The target was a glutathione peroxidase from a flowering plant (Pentapetalae), a member of an enzyme family that reduces peroxides. The site was formed mostly by loops, with a few helical residues alongside.

Target sequence: MAAESSKPPQSVYDFTVKNAKGEDVKLSAYKGKVLLIVNVASQCGLTNSNYSELKTLYELYKDKGLEILAFPCNQFLGQEPGTDEAILEMACTRFKAEFPIFRKVDVNGKDAAPLYEFLKASKGGFLCKDIKWNFSKFLVDKEGKVVDRYAPTTSPLSMKKDIEKLLLQTS

Starting design, a 73-residue minibinder: SISEAERQRLMVKYKEDAAQAKIDRENIKEDMKEAREIGGKNGERALKGLQADLPQAYMKLPLDKMLYQRLAQ

Predicted complex (target, then binder):
Amino acid sequence: MAAESSKPPQSVYDFTVKNAKGEDVKLSAYKGKVLLIVNVASQCGLTNSNYSELKTLYELYKDKGLEILAFPCNQFLGQEPGTDEAILEMACTRFKAEFPIFRKVDVNGKDAAPLYEFLKASKGGFLCKDIKWNFSKFLVDKEGKVVDRYAPTTSPLSMKKDIEKLLLQTS
Amino acid sequence: SISEAERQRLMVKYKEDAAQAKIDRENIKEDMKEAREIGGKNGERALKGLQADLPQAYMKLPLDKMLYQRLAQ
Repeated sequence: MAAESSKPPQSVYDFTVKNAKGEDVKLSAYKGKVLLIVNVASQCGLTNSNYSELKTLYELYKDKGLEILAFPCNQFLGQEPGTDEAILEMACTRFKAEFPIFRKVDVNGKDAAPLYEFLKASKGGFLCKDIKWNFSKFLVDKEGKVVDRYAPTTSPLSMKKDIEKLLLQTS
Repeated sequence: SISEAERQRLMVKYKEDAAQAKIDRENIKEDMKEAREIGGKNGERALKGLQADLPQAYMKLPLDKMLYQRLAQ
């Protein structure tokens, strides 16, 4: 028995994800923008600093073509336990996030979101492909190609030069 | 009471969670080493956050162990 084969994904634009309300969002809607994709958690020791700096980064660059796509994930010490609605509420009220917060996903294991399997395959070192902790970051250029991957310890504001370089690229 | 199938699923979940907690502890330690190498204000802030997370990985395992011991009886 043969199943109809599909092409391997070529860019993040080949993916559809769910927002916090469970509605489909095609990532092709973000064509032409530089994307920062980050897995988040509300109860991590890195939460306050990362959300604060992501907010600042968004304020600086959203009108220049940056979008931040935040994906809650409960796989690291269970530090994102709430419902999608509670997570969105906390991000908006406590952390003042104005960038999109999507539906909670798995990033590792058999139930990992297809987007995260693509991200890891694009920028995973041979020794370690898995997401290692909360607040791992991926940077995606205006063509939807994964450019780089950043450790949880990388502060969002330290990424400004890399973001600016991509924002200045014509295409 | 719970079914034997549900008991087995919970015991498998405990073992998976314990294995994941061990991985999480090692990843936190590795990130703490990186935060020390970064240094400065950014490194110190990351290190303080990771230091707060590390004990949680050890505390979670004992709680899950108590559940596992109940299910194993």

On the target, the site included the loop segments Q43 to G45, Q75 to Q79, K132 to W133 and A151 to S155, together with the helical residues L46, S49 and E53. The binder met this surface with two helices. All structures and outcomes were computed rather than measured, with effects on binding inferred from predicted complexes. Each mutation was made in, and compared with, the best design so far, called the reference.

In trial 1, the mutation was L to Y at position 50, in the binder's second helix, where leucine had rested against target L46. It was predicted to be unfavorable for binding, and the starting design remained the reference. The tyrosine kept the contact with L46 and also reached target W133 and T153. Touching more of the target was evidently not enough, possibly because the hydroxyl was partly shielded from water without gaining a hydrogen-bond partner.

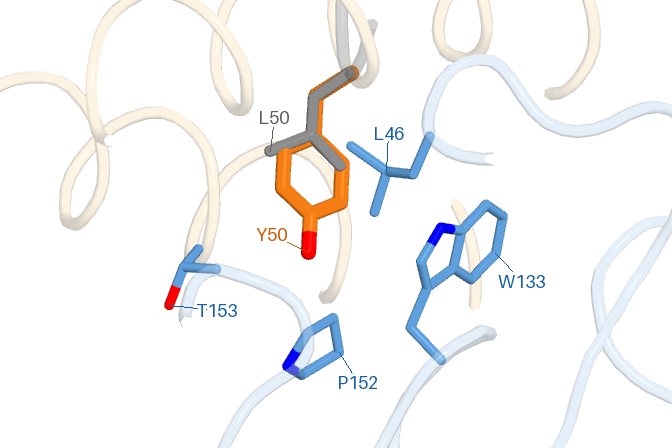
L to Y at binder position 50, with the old side chain in gray, the new one in orange, and target L46, W133, P152 and T153 in blue. Each close-up shows one of several predicted models, with close polar atoms joined by dashes; some don't hold up in repeat predictions, and the text doesn't count them.

Trial 2 changed D to Y at position 31, in the first helix, where aspartate had lain against target T153. Introduced into this binder, the mutation was a large improvement for predicted binding, and it was carried forward in the new reference. The tyrosine contacted target K132, W133 and P152 as well as T153. Tryptophan, proline and the aliphatic stem of lysine offer a largely nonpolar surface, which probably suited an aromatic ring much better than a short, charged carboxylate.

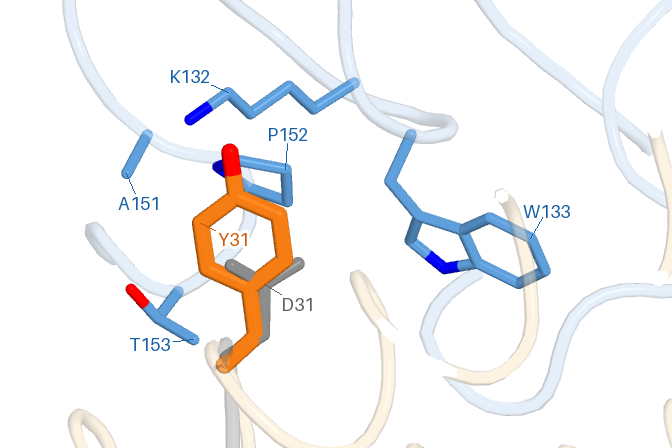
D to Y at binder position 31, with target K132, W133, A151, P152 and T153.

Trial 3 changed E to D at position 34, a first-helix residue that had formed a hydrogen bond with target T153. With this mutation, the binder was predicted to hold the target about as firmly, and the reference was unchanged. Aspartate, shorter by one methylene, lost the hydrogen bond and only grazed T153. The bond therefore seemed to contribute little, as is common where water can serve as an alternative partner.

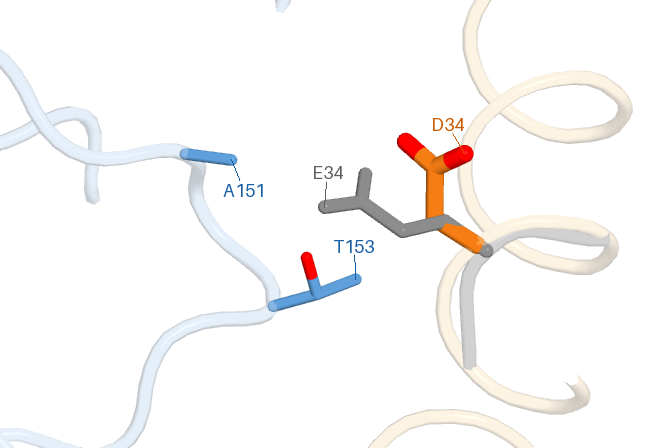
E to D at binder position 34, with target A151 and T153.

In trial 4, the mutation was Y to L at position 31, where the ring had covered target K132, W133, P152 and T153. It was computed to be neutral for binding, so tyrosine was retained. Leucine preserved the contacts with W133, P152 and T153 but not K132, while binder N42 gained a hydrogen bond to target S155. Nonpolar bulk, more than aromaticity, appeared to be what this position needed, although the new hydrogen bond may have offset a small loss.

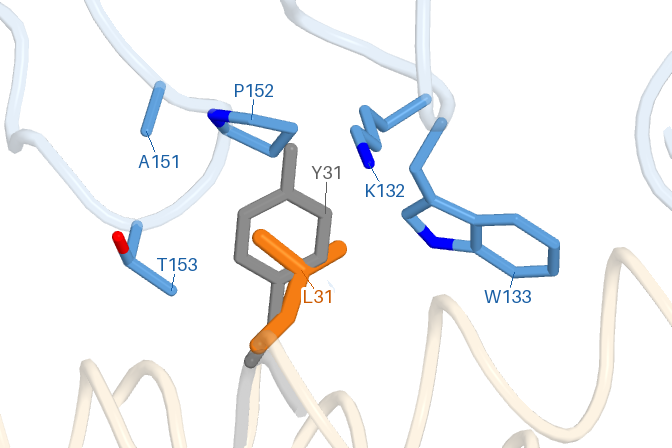
Y to L at binder position 31, with target K132, W133, A151, P152 and T153.

Trial 5 changed D to K at position 24, in the first helix. The aspartate had hydrogen-bonded to the backbone of target L77 and sat against L77 and W133. In the model, this mutation was a setback for binding, and it was not kept. Lysine lay along target F76 and L77, without the backbone hydrogen bond or the W133 contact. A carboxylate can accept a hydrogen bond from a backbone amide, whereas a lysine ammonium group cannot, which may explain the loss.

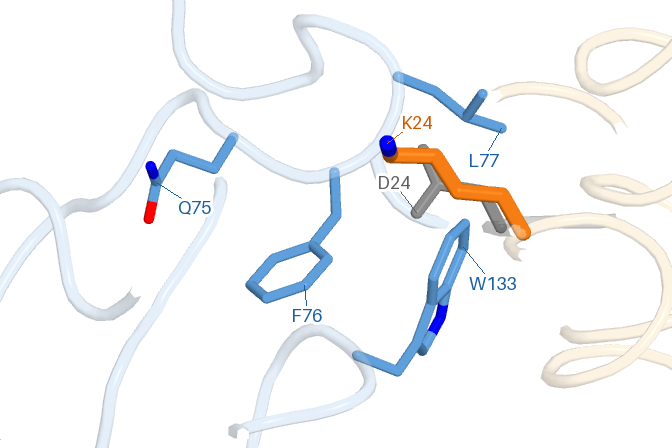
D to K at binder position 24, with target Q75, F76, L77 and W133.

Trial 6 changed E to F at position 30, also in the first helix. This glutamate had formed a salt bridge with target K132 in the starting design but only brushed it in the reference. The mutant was expected to hold the target about as firmly, and glutamate stayed. Phenylalanine found a different partner in target F126. That aromatic contact was perhaps too peripheral to add much, and there had been little to lose at K132.

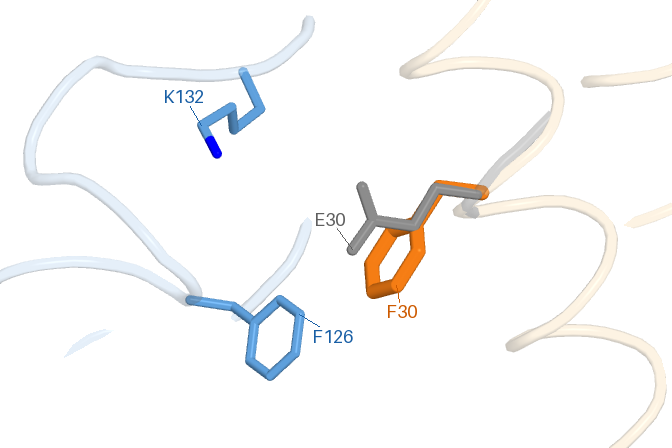
E to F at binder position 30, with target F126 and K132.

In trial 7, the mutation was R to K at position 45, in the second helix, where arginine had leaned on target S49 and formed a salt bridge with target E53. It was predicted to be neutral for binding and was not adopted. Lysine reproduced both interactions, as might be anticipated for another long, positively charged side chain. The guanidinium group itself thus appeared unnecessary.

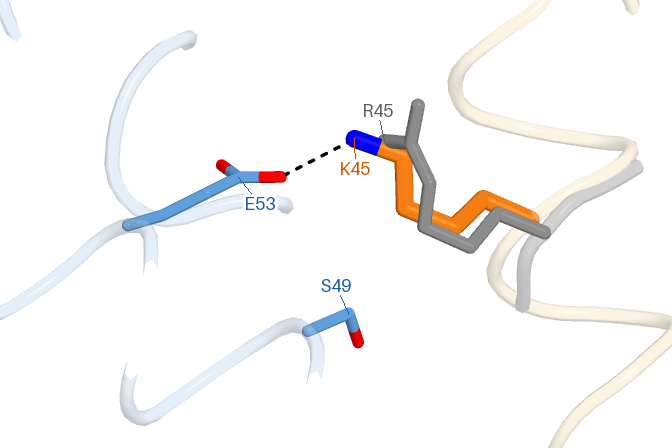
R to K at binder position 45, with target S49 and E53.

Trial 8 changed D to H at position 53, in the second helix. The aspartate had nestled against target C44 and W133, with hydrogen bonds to target Q79 and the backbone of target G45. Introduced into the reference, histidine was a large setback for predicted binding and was discarded. The binder could no longer be placed reliably on the target, so no new contacts could be assigned. The larger, mostly uncharged imidazole probably could not reproduce the hydrogen bonds of a compact carboxylate between these loops.

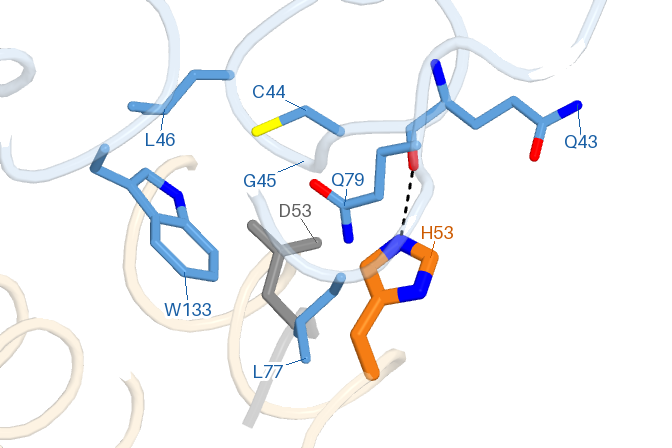
D to H at binder position 53, with target Q43, C44, G45, L46, L77, Q79 and W133.

Trial 9 changed D to Y at position 53, replacing the same aspartate that had linked target G45 and Q79 beside C44 and W133. With tyrosine, the binder was predicted to hold the target far less firmly, and aspartate was retained. The modelled arrangement was again too uncertain for contacts to be read. Both substitutions added bulk and removed the negative charge, so crowding, loss of the carboxylate's interactions, or both could have been responsible.

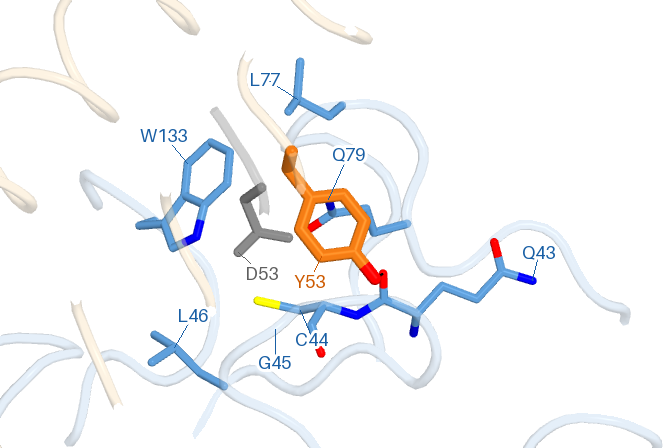
D to Y at binder position 53, with target Q43, C44, G45, L46, L77, Q79 and W133.

In trial 10, the mutation was R to S at position 45, where arginine had contacted target S49 and paired with target E53. The computed effect on binding was neutral, and the reference stood. Serine made no salt bridge and scarcely reached S49, while a hydrogen bond appeared between binder N42 and target S155. Either the salt bridge was worth little, as solvent-exposed ion pairs often are, or the new bond compensated for it.

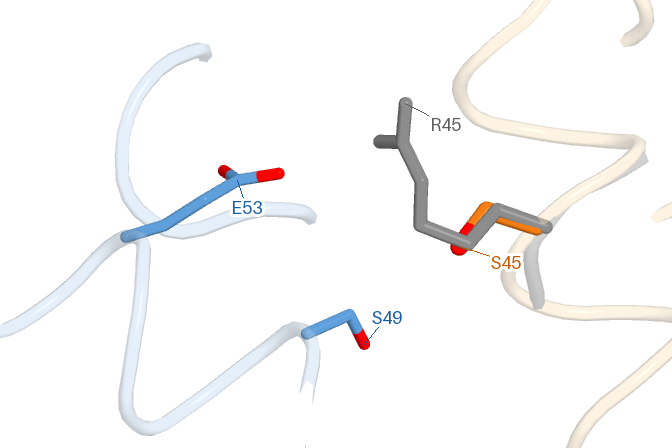
R to S at binder position 45, with target S49 and E53.

Trial 11 changed Q to T at position 20, a first-helix residue that had made only glancing contact with target Q75. In this binder, the mutation was a neutral change for predicted binding and was not carried forward. Threonine was just as marginally in touch with Q75. The position seemed to lie at the rim of the interface, where neither side chain contributed appreciably.

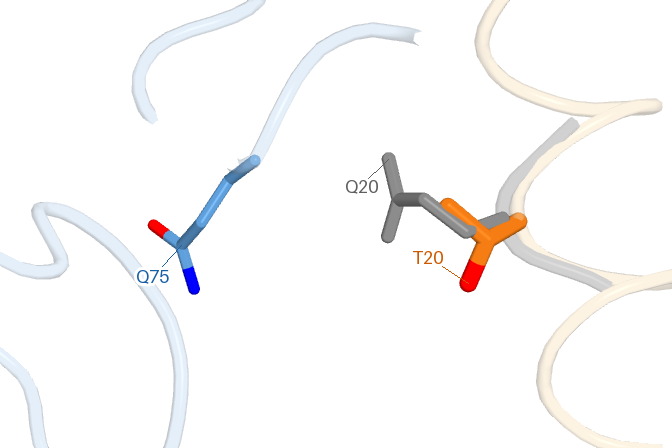
Q to T at binder position 20, with target Q75.

Trial 12 changed R to Q at position 45, again replacing the arginine that had lain on target S49 and bridged to target E53. With glutamine, the modelled binder held the target about as firmly, and arginine remained. Glutamine kept the S49 contact and replaced the salt bridge with a hydrogen bond to E53. Together with the lysine and serine variants, this suggested that neither positive charge nor length was required here.

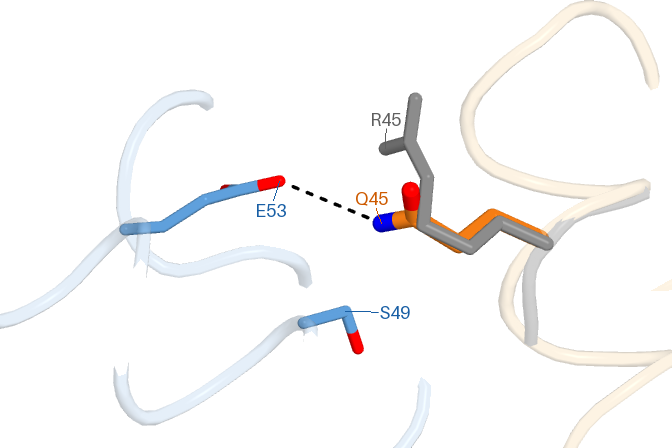
R to Q at binder position 45, with target S49 and E53.

In trial 13, the mutation was A to D at position 46, in the second helix, where the methyl group had abutted target T153. It was predicted to be neutral for binding, and alanine was kept. Aspartate touched target L46 instead, and binder R45 gained a hydrogen bond to target S49. Any cost of placing a charge near leucine may have been balanced by that bond, or limited by access to water.

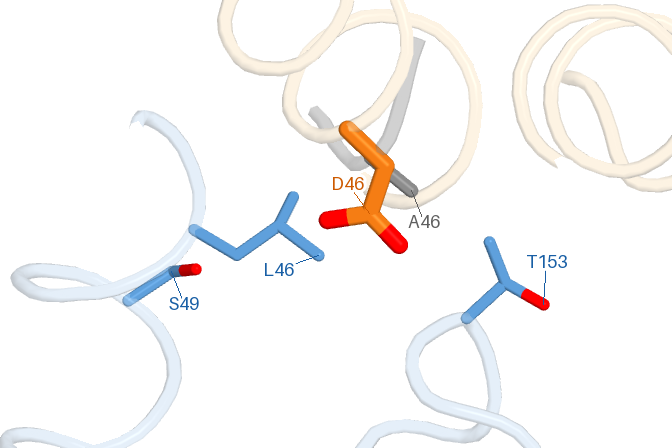
A to D at binder position 46, with target L46, S49 and T153.

Trial 14 changed P to A at position 62, a second-helix residue that had made no consistent contact with the target. Introduced into this binder, the mutation was an improvement for predicted binding, and the new reference carried both Y31 and A62. Alanine made no consistent contact either, so the contacts at this position did not explain the result. Proline lacks the amide hydrogen needed for regular helical hydrogen bonding, and its replacement may have steadied the helix that presented binder D53, Q56 and A57.

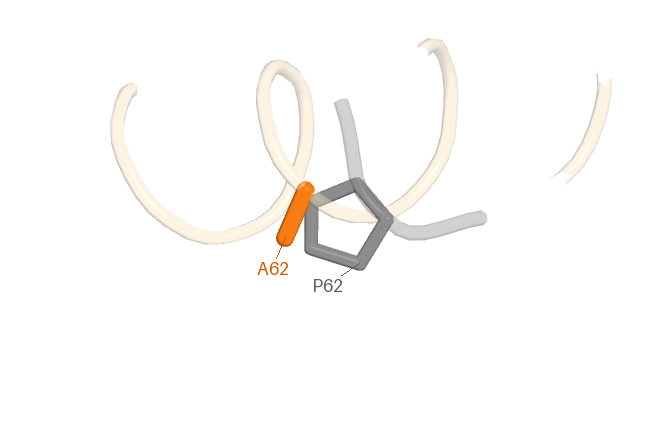
P to A at binder position 62, with no target residue near enough to be drawn.

Trial 15 changed N to H at position 27, in the first helix, where asparagine had rested on target K132 and hydrogen-bonded to its backbone. With histidine, the binder was expected to hold the target about as firmly, and the reference did not change. Histidine preserved both interactions, suggesting that its ring nitrogens could stand in for the amide. Binder E30 also regained its salt bridge with K132, and binder E34 its hydrogen bond to target T153, which the current reference had lacked. Neither brought an evident benefit.

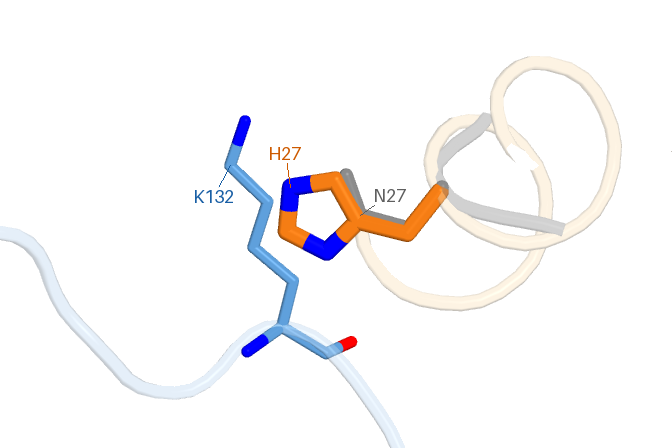
N to H at binder position 27, with target K132.

In trial 16, the mutation was L to F at position 50, where leucine had contacted target L46. It was computed to be neutral for binding, and leucine was retained. Phenylalanine reached target L46, W133 and T153, as tyrosine had, while binder A46 lost its contact with T153. A ring thus seemed tolerable, pointing to the hydroxyl as the likely liability in trial 1, although the two mutations were made in different references.

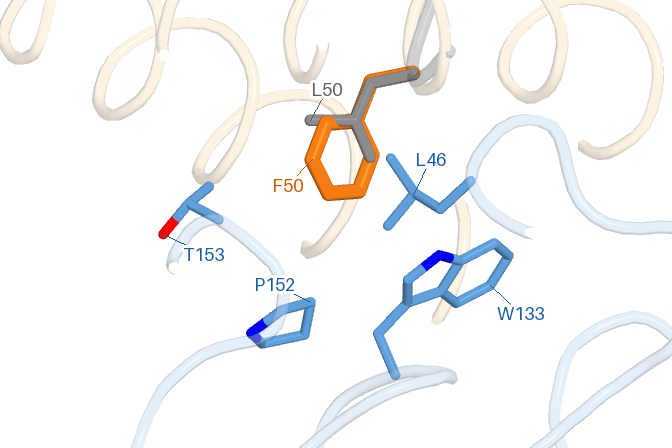
L to F at binder position 50, with target L46, W133, P152 and T153.

The best design overall came from trial 14 and combined D to Y at position 31 with P to A at position 62. Its interface was modelled with confidence, and its predicted binding was far better than that of the starting design.

Final sequence: SISEAERQRLMVKYKEDAAQAKIDRENIKEYMKEAREIGGKNGERALKGLQADLPQAYMKLALDKMLYQRLAQ

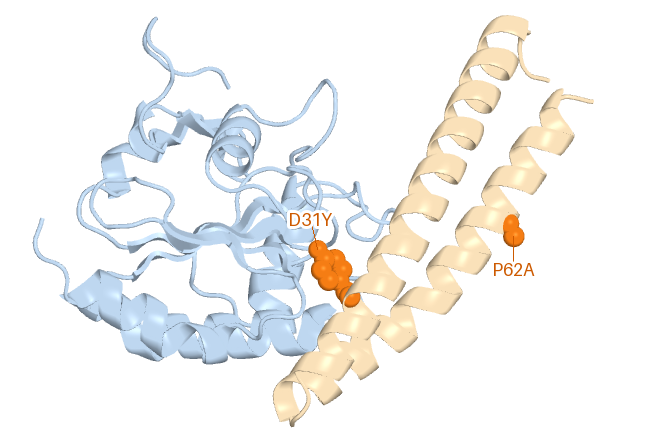
The final complex, with the target in pale blue, the binder in pale orange and the side chains that differ from the start as orange spheres.

Overall, the predictions favored a binder that surrounded target W133 with nonpolar contacts and anchored short acidic side chains to the neighboring loops. Aspartate was preferred at binder position 53, bonded to target G45 and Q79, and at position 24, bonded to the backbone of target L77. Position 31 called for a sizeable hydrophobic side chain, tyrosine or leucine, against target W133, P152 and T153. Position 50 accepted leucine or phenylalanine beside target L46, and position 27 accepted asparagine or histidine as a partner for the backbone of target K132. Binder I28, I38, Q56, A57 and K60 also lined the final interface but were not varied, while the mutations at positions 20, 30, 34, 45 and 46 made little difference. The predictions argued against bulky rings at position 53, lysine at 24, aspartate at 31, tyrosine at 50 and, even away from the interface, proline within the helix at 62.